The binder covered a largely helical surface of the DNA mimic protein DMP19 C-terminal domain-containing protein from Gammaproteobacteria. This surface mixes many acidic side chains with asparagines and hydrophobic patches, and it takes in loops near both ends of the chain.

Target sequence: MKEGDLFLDRYDGQTVDDLINLQSTHRIDSIVLAFEASLDSRKEAGEKLTDAELVVLAIEAFEREVNNGGFSQFFYNSSVEYAPIIVNSLKSIGCDKLAELAQKSIDIVAVDVSNTEEVEDRMDPDDEVLEDVLGELDDIFYDIEEIPAYALFDFIKSNRKNIRLGDESIQFA

Starting minibinder, 68 residues: MSLFEKFGYSKPESVDDAIDQIVERNGLDDKELDRALRYAEKRVDVDDPDELADILLFHERLRRLSGR

Folding the sequences together gives this model.
């Protein structure tokens, strides 16, 4: 079924099924942002998220940062908190080529990505070699046909019983 | 209402016009435009000015979410 043409720009306390049903009128890449917005708000409020809910957050942060500023931006920004789970998250949604690429980026960074301080020390914008090597992965990223948002939407449908959205309305775009 | 119209852009007359409006209004450099076009190519018919305009604007909105 082809997605709709509208862009969803806010989360309004919809249920998981309400958001899934917006596919008939809205673009999928905007619908998954509503899932992210609600789940991120729950996480910021101190709630414990399920593994499936963390996959949503990791995937959306990864796709956004790599599209916008490349792998180096993913490791520079708060998205780095998802680095320990991003490879497995990409695999779990079926993005095996992107999972391999993300693993290469972690290997290049070459520190324990669960240690935020070590990553911060490693990521130096004046390290031209690091920036160039990570930049080569960015070109590969754009050539890979996998689109994480679309694979994530299928994952959400398959895991809906493990995903709970919050009551708070959130303007995200 | 298209995303372009919602945010006050003019209906694009051509592919080049859609690109020009996004670049001028948002101050995109060549690298930022290249990323936006790479994003668009995977998602819409980039030869359709209306589809291109909306997806480029959506990408611009996503770009502003980075760093959260």
């Amino acid at each position: 079924m082809k997605e709709g043409d509208l862009f969803l720009d806010r989360y309004d306390g919809q249920t998981v099924d309400d958001l899934i049903n917006l596919q008939s009128t809205h673009r999928i890449d905007s619908i998954v942002l509503a899932f992210e917005a609600s789940l991120d708000s729950r996480k910021e409020a101190g709630e414990k998220l399920t593994d499936a809910e963390l996959v949503v957050l990791a995937i959306e942060a990864f796709e956004r940062e790599v599209n916008n500023g490349g792998f180096s931006q993913f490791f520079y920004n708060s998205s780095v908190e998802y680095a320990p789970i991003i490879v497995n998250s990409l695999k779990s949604i079926g993005c095996d080529k992107l999972a391999e690429l993300a693993q290469k980026s972690i290997d290049i960074v070459a520190v324990d990505v669960s240690n935020t301080e070590e990553v911060e020390d490693r990521m130096d914008p004046d390290d031209e070699v690091l920036e160039d090597v990570l930049g080569e992965l960015d070109d590969i990223f754009y050539d890979i046909e996998e689109i994480p948002a679309y694979a994530l939407f299928d994952f959400i449908k398959s895991n809906r019983k493990n995903i709970r959205l919050g009551d708070e309305s959130i303007q995200f775009a | 209402m298209s995303l372009f119209e919602k945010f006050g852009y003019s209906k694009p007359e051509s592919v080049d016009d859609a690109i020009d409006q996004i670049v001028e209004r948002n101050g995109l450099d060549d690298k930022e435009l290249d990323r936006a076009l790479r994003y668009a190519e995977k998602r819409v018919d980039v030869d359709d000015p209306d589809e291109l305009a909306d997806i480029l604007l959506f990408h611009e909105r996503l770009r502003r979410l980075s760093g959260r």

All structures and binding changes described here were predicted by computation, and none was observed experimentally. Each round mutated the best design so far, called the reference.

## Round 1: R64E

Binder Arg64, in helix 4, had no lasting contact with the target. R64E reversed its charge and hardly moved predicted binding. The glutamate found no partner either, which probably explains the tolerance, although hydrogen bonds to target Asp29 and Ala173 were lost elsewhere. The starting design remained the reference.

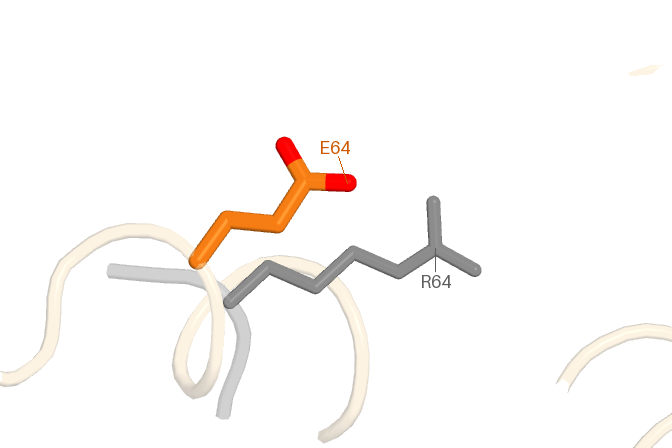
R64E, with no target residue near enough to draw; close-ups show old side chains in gray, new ones in orange and target residues in blue. These views use one predicted model apiece and draw its polar contacts as dashes; the text follows the consensus of the predictions, so the two can differ.

## Round 2: V44W/H59S/S66W

Binder loop residue Val44 grazed target Arg27, His59 in helix 4 hydrogen-bonded to target Asn68, and Ser66 in the C-terminal tail hydrogen-bonded to target Glu65 and Asn68. When V44W/H59S/S66W was introduced, the modelled complex was far weaker.

Trp44 lay against target Phe7 and Arg27, and Trp66 against target Glu36, Ala37, Arg64 and Phe172, while Ser59 had no partner. The added bulk apparently could not replace the hydrogen bonds to Asn68, though no mutation was tested separately.

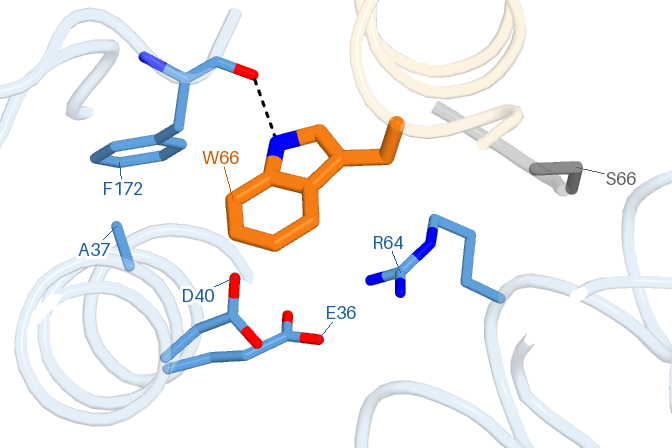
S66W near target Glu36, Ala37, Arg64 and Phe172, with the old binder overlaid on the new pose.

## Round 3: F7R/R61L

The binder's Phe7, in helix 1, had no stable target contact, while its Arg61, in helix 4, rested on target Ala173 and hydrogen-bonded to that residue's backbone. F7R/R61L was predicted to enhance affinity and became the reference.

Arg7 took over the bond to Ala173, Leu61 kept the packing, and binder Leu62 gained contact with target Arg64. Dividing the polar and nonpolar roles between two positions may have helped.

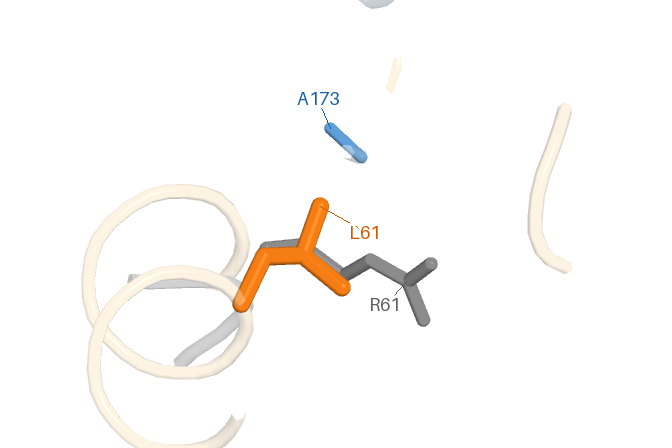
R61L beside target Ala173.

## Round 4: L62Y/S66A

Binder Leu62, in helix 4, sat against target Leu33 and Arg64, and its backbone hydrogen-bonded to target Asn68, also the partner of binder Ser66. Taken as a pair, L62Y/S66A was expected to bind less tightly than the reference.

Tyr62 kept the packing without the backbone bond, and Ala66 only brushed the surface. Lost hydrogen bonding to Asn68 was again a plausible cause.

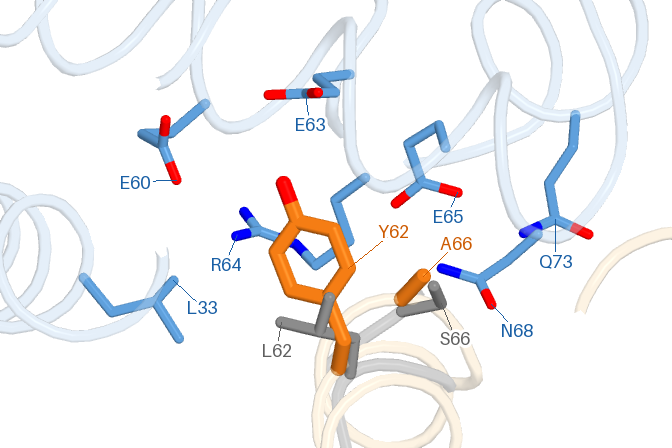
L62Y/S66A among target Leu33, Arg64, Glu65 and Asn68.

## Round 5: L61R/L65R/G67R

Binder Leu61 and Leu65, in helix 4, touched target Ala173 and Arg64 respectively, and the backbone of tail residue Gly67 hydrogen-bonded to target Glu65. With L61R/L65R/G67R introduced, predicted binding stayed about the same, so the reference was kept.

Arg61 bonded to the backbone of target Asp9 and Ala173. Arg67 formed salt bridges with target Asp40 and Glu44 and bonded to target Ser78. Arg65 paired with target Glu36 but lay close to target Arg64, and that repulsion may have offset the gains.

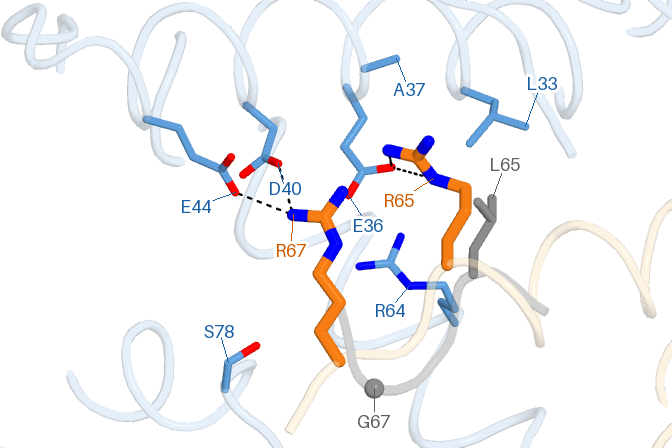
G67R and L65R with target Glu36, Asp40, Glu44, Arg64 and Ser78.

## Round 6: R35K

Binder Arg35, in helix 3, lay over target Asn68 and Gly69, with a salt bridge to Asp138 and a hydrogen bond to Tyr142. R35K was worth a look because it improved predicted binding, and it was carried forward.

Lys35 traded those contacts for a hydrogen bond to the Asn68 backbone, while helix 1 gained contacts with target Phe7 and Asp9. A small shift of the whole binder may have helped, since the local contacts alone did not explain the gain.

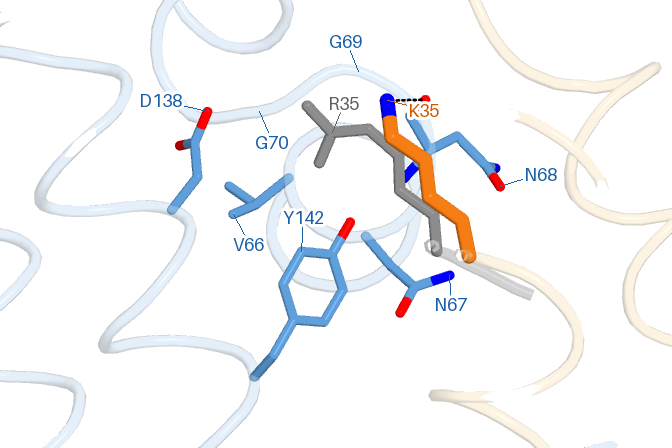
R35K near target Asn68, Gly69, Asp138 and Tyr142.

## Round 7: K31E

Binder Lys31, in helix 3, made no persistent target contact. When K31E was introduced, the computed complex was about as tight as before, and the reference stood. Glu31 also stayed unengaged, so its charge probably mattered little.

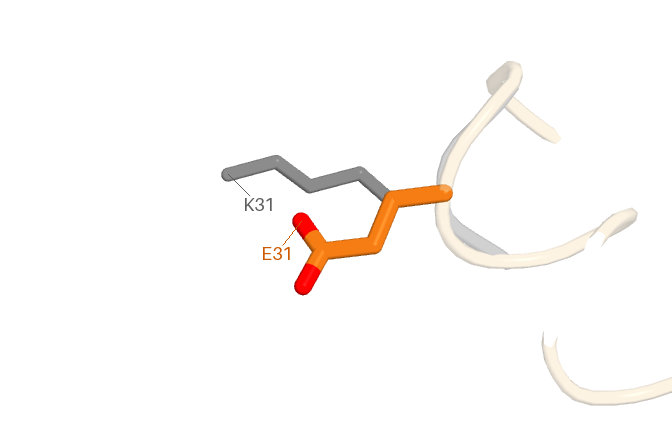
K31E, with no target residue within drawing distance.

## Round 8: K6Y/F58L

Binder Lys6, in helix 1, formed a salt bridge with target Asp9 and bonded to the backbone of target Phe7. Binder Phe58, in helix 4, covered target Phe7, Asp29, Ser30 and Leu33. K6Y/F58L was predicted to reduce affinity sharply.

Tyr6 held no contact, and the smaller Leu58 no longer reached Ser30 or Leu33. Both the missing charge pair and the poorer filling of this patch could have contributed.

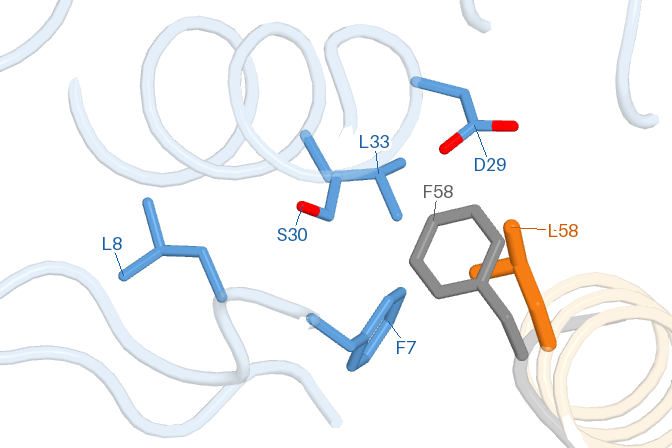
F58L against target Phe7, Asp29, Ser30 and Leu33.

## Round 9: K35R/E41R/G67R

In binder helix 3, Lys35 bonded to the backbone of target Asn68 and Glu41 had no regular target partner. In the tail, the Gly67 backbone bonded to target Glu65. Taken together, K35R/E41R/G67R was expected to bind more tightly than the reference, and replaced it.

Arg35 regained its original contacts, including target Asp138 and Tyr142, while Arg41 stayed unengaged. Arg67 formed a salt bridge with target Asp40 and backbone hydrogen bonds with target Ser78. This tail anchor was a plausible contributor, but it was not isolated, and the round 5 combination containing it had been neutral.

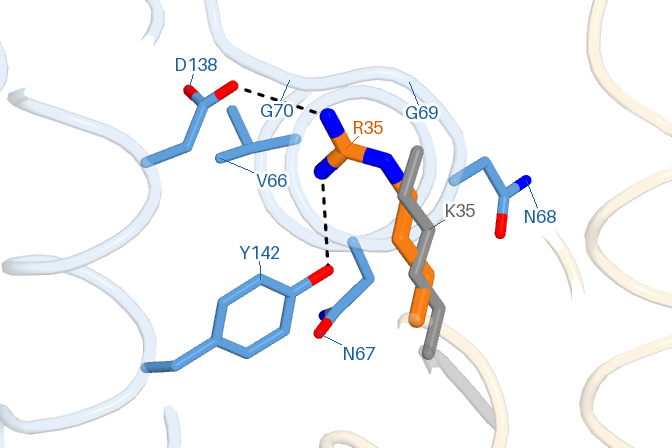
K35R near target Asn68, Gly69, Asp138 and Tyr142.

## Round 10: K6N/R64I

Binder Lys6 paired with target Asp9, and binder Arg64 now leaned on target Ala173. With K6N/R64I in the binder, predicted binding weakened.

Neither new side chain held on to the target. Binder Leu3 also slipped from Asp9, and binder Leu65 from Ala173, suggesting a looser grip on both ends of the target chain.

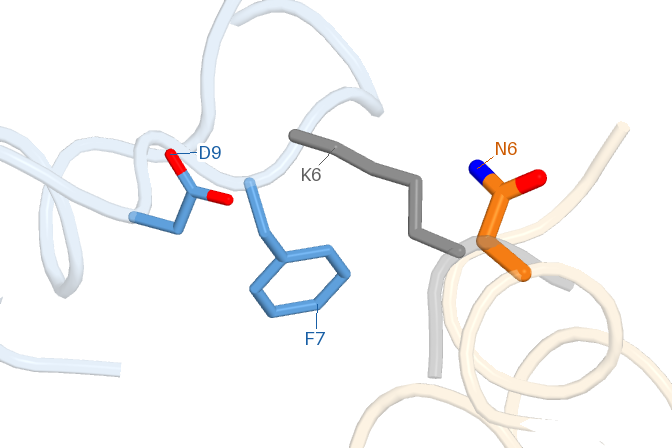
K6N beside target Phe7 and Asp9.

## Round 11: L3I/Y39M/I55R

Binder Leu3 in helix 1 and Ile55 in helix 4 both pressed against target Phe7, with Leu3 also touching target Asp9. Tyr39 in helix 3 rested on target Asn67. L3I/Y39M/I55R was of interest because it severely impaired predicted binding.

The variant could not be placed reliably on the target, so its contacts were unknown. Putting a charge into the hydrophobic cluster around Phe7 was one possible cause.

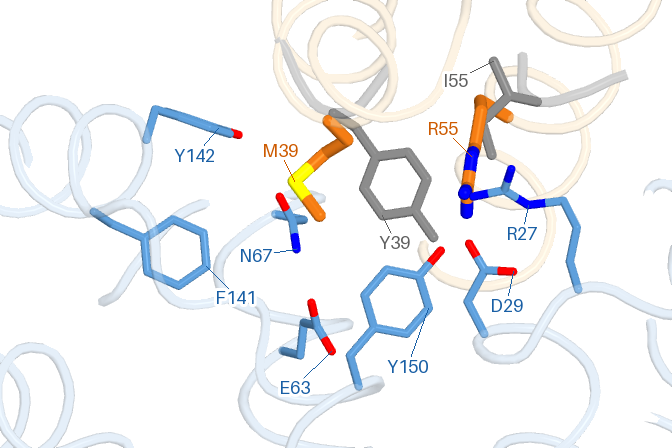
Y39M and I55R overlaid on the earlier design's pose, near target Arg27, Asp29, Glu63 and Asn67.

## Round 12: H59Y

Binder His59 hydrogen-bonded to target Asn68. When H59Y was introduced, the modelled complex was weaker.

Tyr59 still bonded to Asn68 and also reached the backbone of target Asn67, but binder Arg35 lost its salt bridge to target Asp138, and binder Leu3 left target Asp9. The larger ring may have won its local bond at the expense of the wider fit.

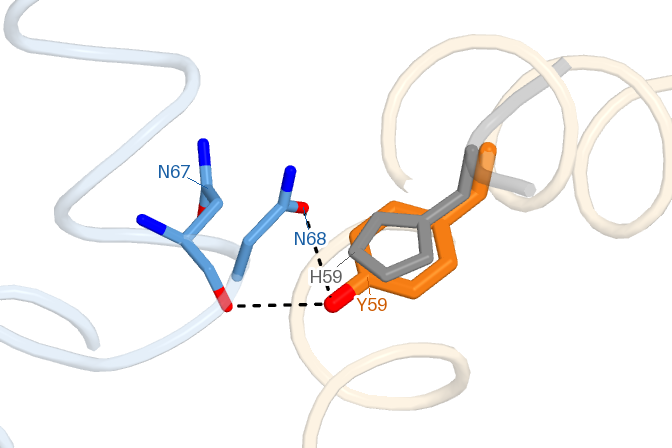
H59Y beside target Asn67 and Asn68.

## Round 13: R67W

Binder Arg67 tied the tail to target Asp40 and Ser78. R67W was computed to be an affinity-reducing change.

Trp67 kept no lasting contact, even through its backbone, and binder Arg64 and Leu65 lost packing nearby. This single mutation suggested that the salt bridge helped hold the tail where its backbone could meet Ser78.

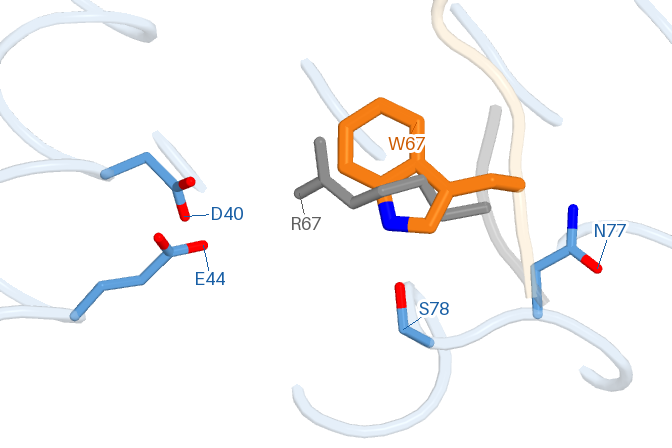
R67W near target Asp40, Glu44, Asn77 and Ser78.

## Round 14: R64E

In this reference, unlike the starting design, binder Arg64 touched target Ala173. Taken alone, the R64E variant was expected to bind less tightly than the reference.

Glu64 made no stable contact, and binder Arg7 and Arg35 lost bonds to target Asp9 and Tyr142 respectively. The same mutation had been neutral in round 1, so its cost probably arose once the position had joined the interface, beside the target's negatively charged C-terminus.

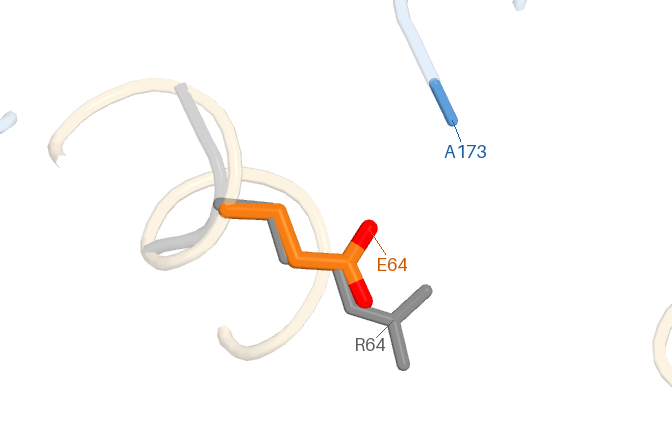
R64E beside target Ala173.

## Round 15: V44D/R67I/R68E

Binder Val44 skimmed target Arg27, while in the tail Arg67 held target Asp40 and Ser78 and Arg68 lay on target Tyr76. With V44D/R67I/R68E introduced, predicted binding weakened greatly.

No trustworthy pose emerged from which to read contacts. Removing two arginines and adding two carboxylates probably suited this acidic target poorly.

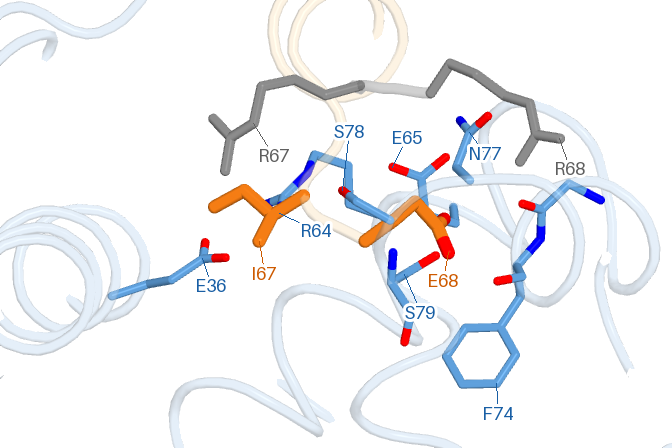
R67I and R68E overlaid on the earlier design's pose, near target Glu36, Glu65, Asn77 and Ser78.

## Round 16: M1F/R7V/R68E

The binder's N-terminal Met1 lightly touched target Leu6. Its Arg7 paired with target Asp9 and bonded to the backbone of target Phe172, and its Arg68 rested on target Tyr76. M1F/R7V/R68E merited attention because it strongly impaired predicted binding.

Phe1 and Val7 found no partners, and Glu68 only grazed target Asn77 and Ser78. Binder Glu51 also came near the like-charged target Asp5. A poorer charge match was again a likely factor.

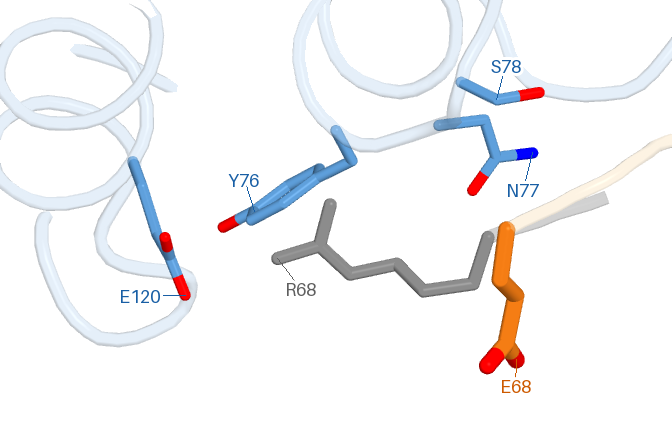
R68E near target Tyr76, Asn77, Ser78 and Glu120.

## Round 17: R64Q/L65F/R68Q

Binder Arg64 and Leu65 both contacted target Ala173, Leu65 also met target Leu33, and binder Arg68 lay against target Tyr76. When R64Q/L65F/R68Q was introduced, the modelled complex was much weaker.

Gln64 scarcely reached target Phe172, Phe65 moved onto target Arg64 and Phe172, and Gln68 onto target Ser78. Binder Leu62 lost its bond to target Asn68, and binder Arg67 its bond to the Ser78 backbone. The combination seemed to displace the end of helix 4 and the tail.

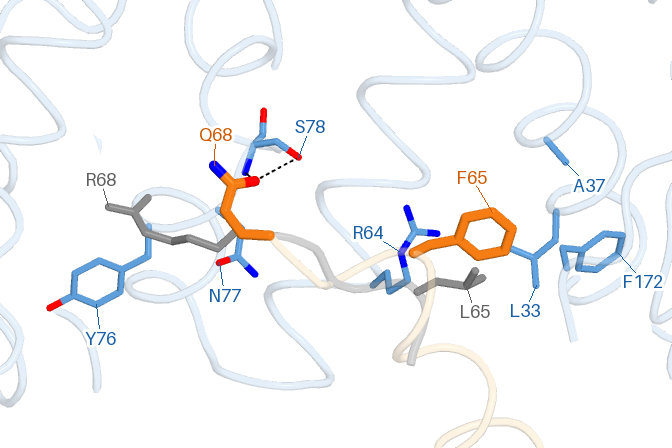
L65F and R68Q with target Leu33, Arg64, Tyr76, Ser78 and Phe172.

## Round 18: S66R

Binder Ser66 hydrogen-bonded to target Glu65 and Asn68. S66R was predicted to be a strongly affinity-reducing change.

Arg66 settled on no target residue, and contacts with target Asp9 and Ala173 were lost elsewhere. Even on an acidic surface, a long cationic side chain apparently could not substitute for a small, well-placed hydroxyl.

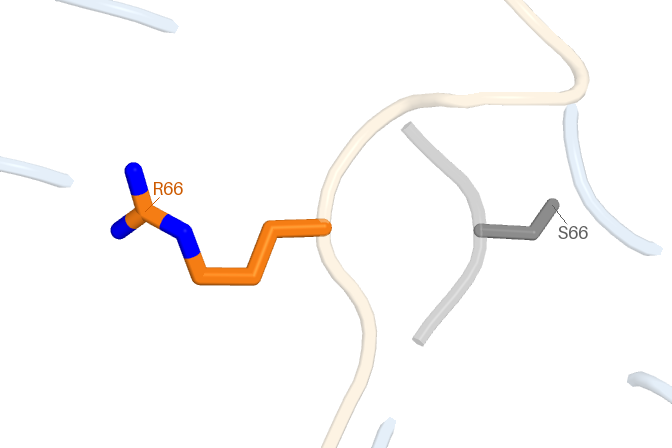
S66R with the old binder overlaid on the new pose and no target residue close enough to draw.

## The resulting design

The best design was that of round 9, predicted to bind far better than the start and modelled with a confident interface. It carried F7R/E41R/R61L/G67R, with position 35 back at arginine.

Final sequence: MSLFEKRGYSKPESVDDAIDQIVERNGLDDKELDRALRYARKRVDVDDPDELADILLFHELLRRLSRR

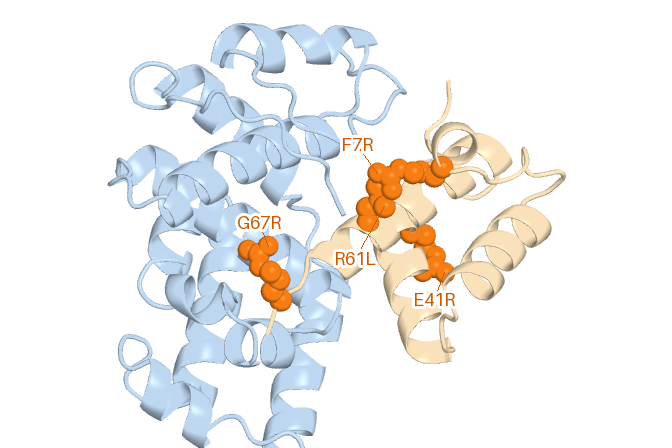
The final complex, with the target in pale blue, the binder in pale orange and side chains that differ from the start as orange spheres.

## What the target wants

The predictions favored a hydrophobic center, with binder Leu3, Ile55 and Phe58 around target Phe7, and binder Phe58, Leu62 and Leu65 over target Leu33. Evidence for these positions came from contacts and combined mutations only. Next to this center, single mutations supported compact hydrogen-bonding side chains, histidine at 59 and serine at 66, facing target Asn68.

Around the edge, the predictions favored long, basic binder side chains with specific target partners: Lys6 and Arg7 at Asp9, Arg64 at Ala173, Arg67 at Asp40, and Arg68 on Tyr76. Helix 3 added salt bridges through Arg35, Arg38 and Arg43, although lysine did better at 35 in the only isolated comparison.

The models disfavored bulky residues at binder positions 59 and 66, and acidic or neutral replacements for the engaged basic residues of helix 1 and the C-terminal end. New local contacts often failed to improve predicted binding when the hold on target Asp9 or Asn68 loosened with them.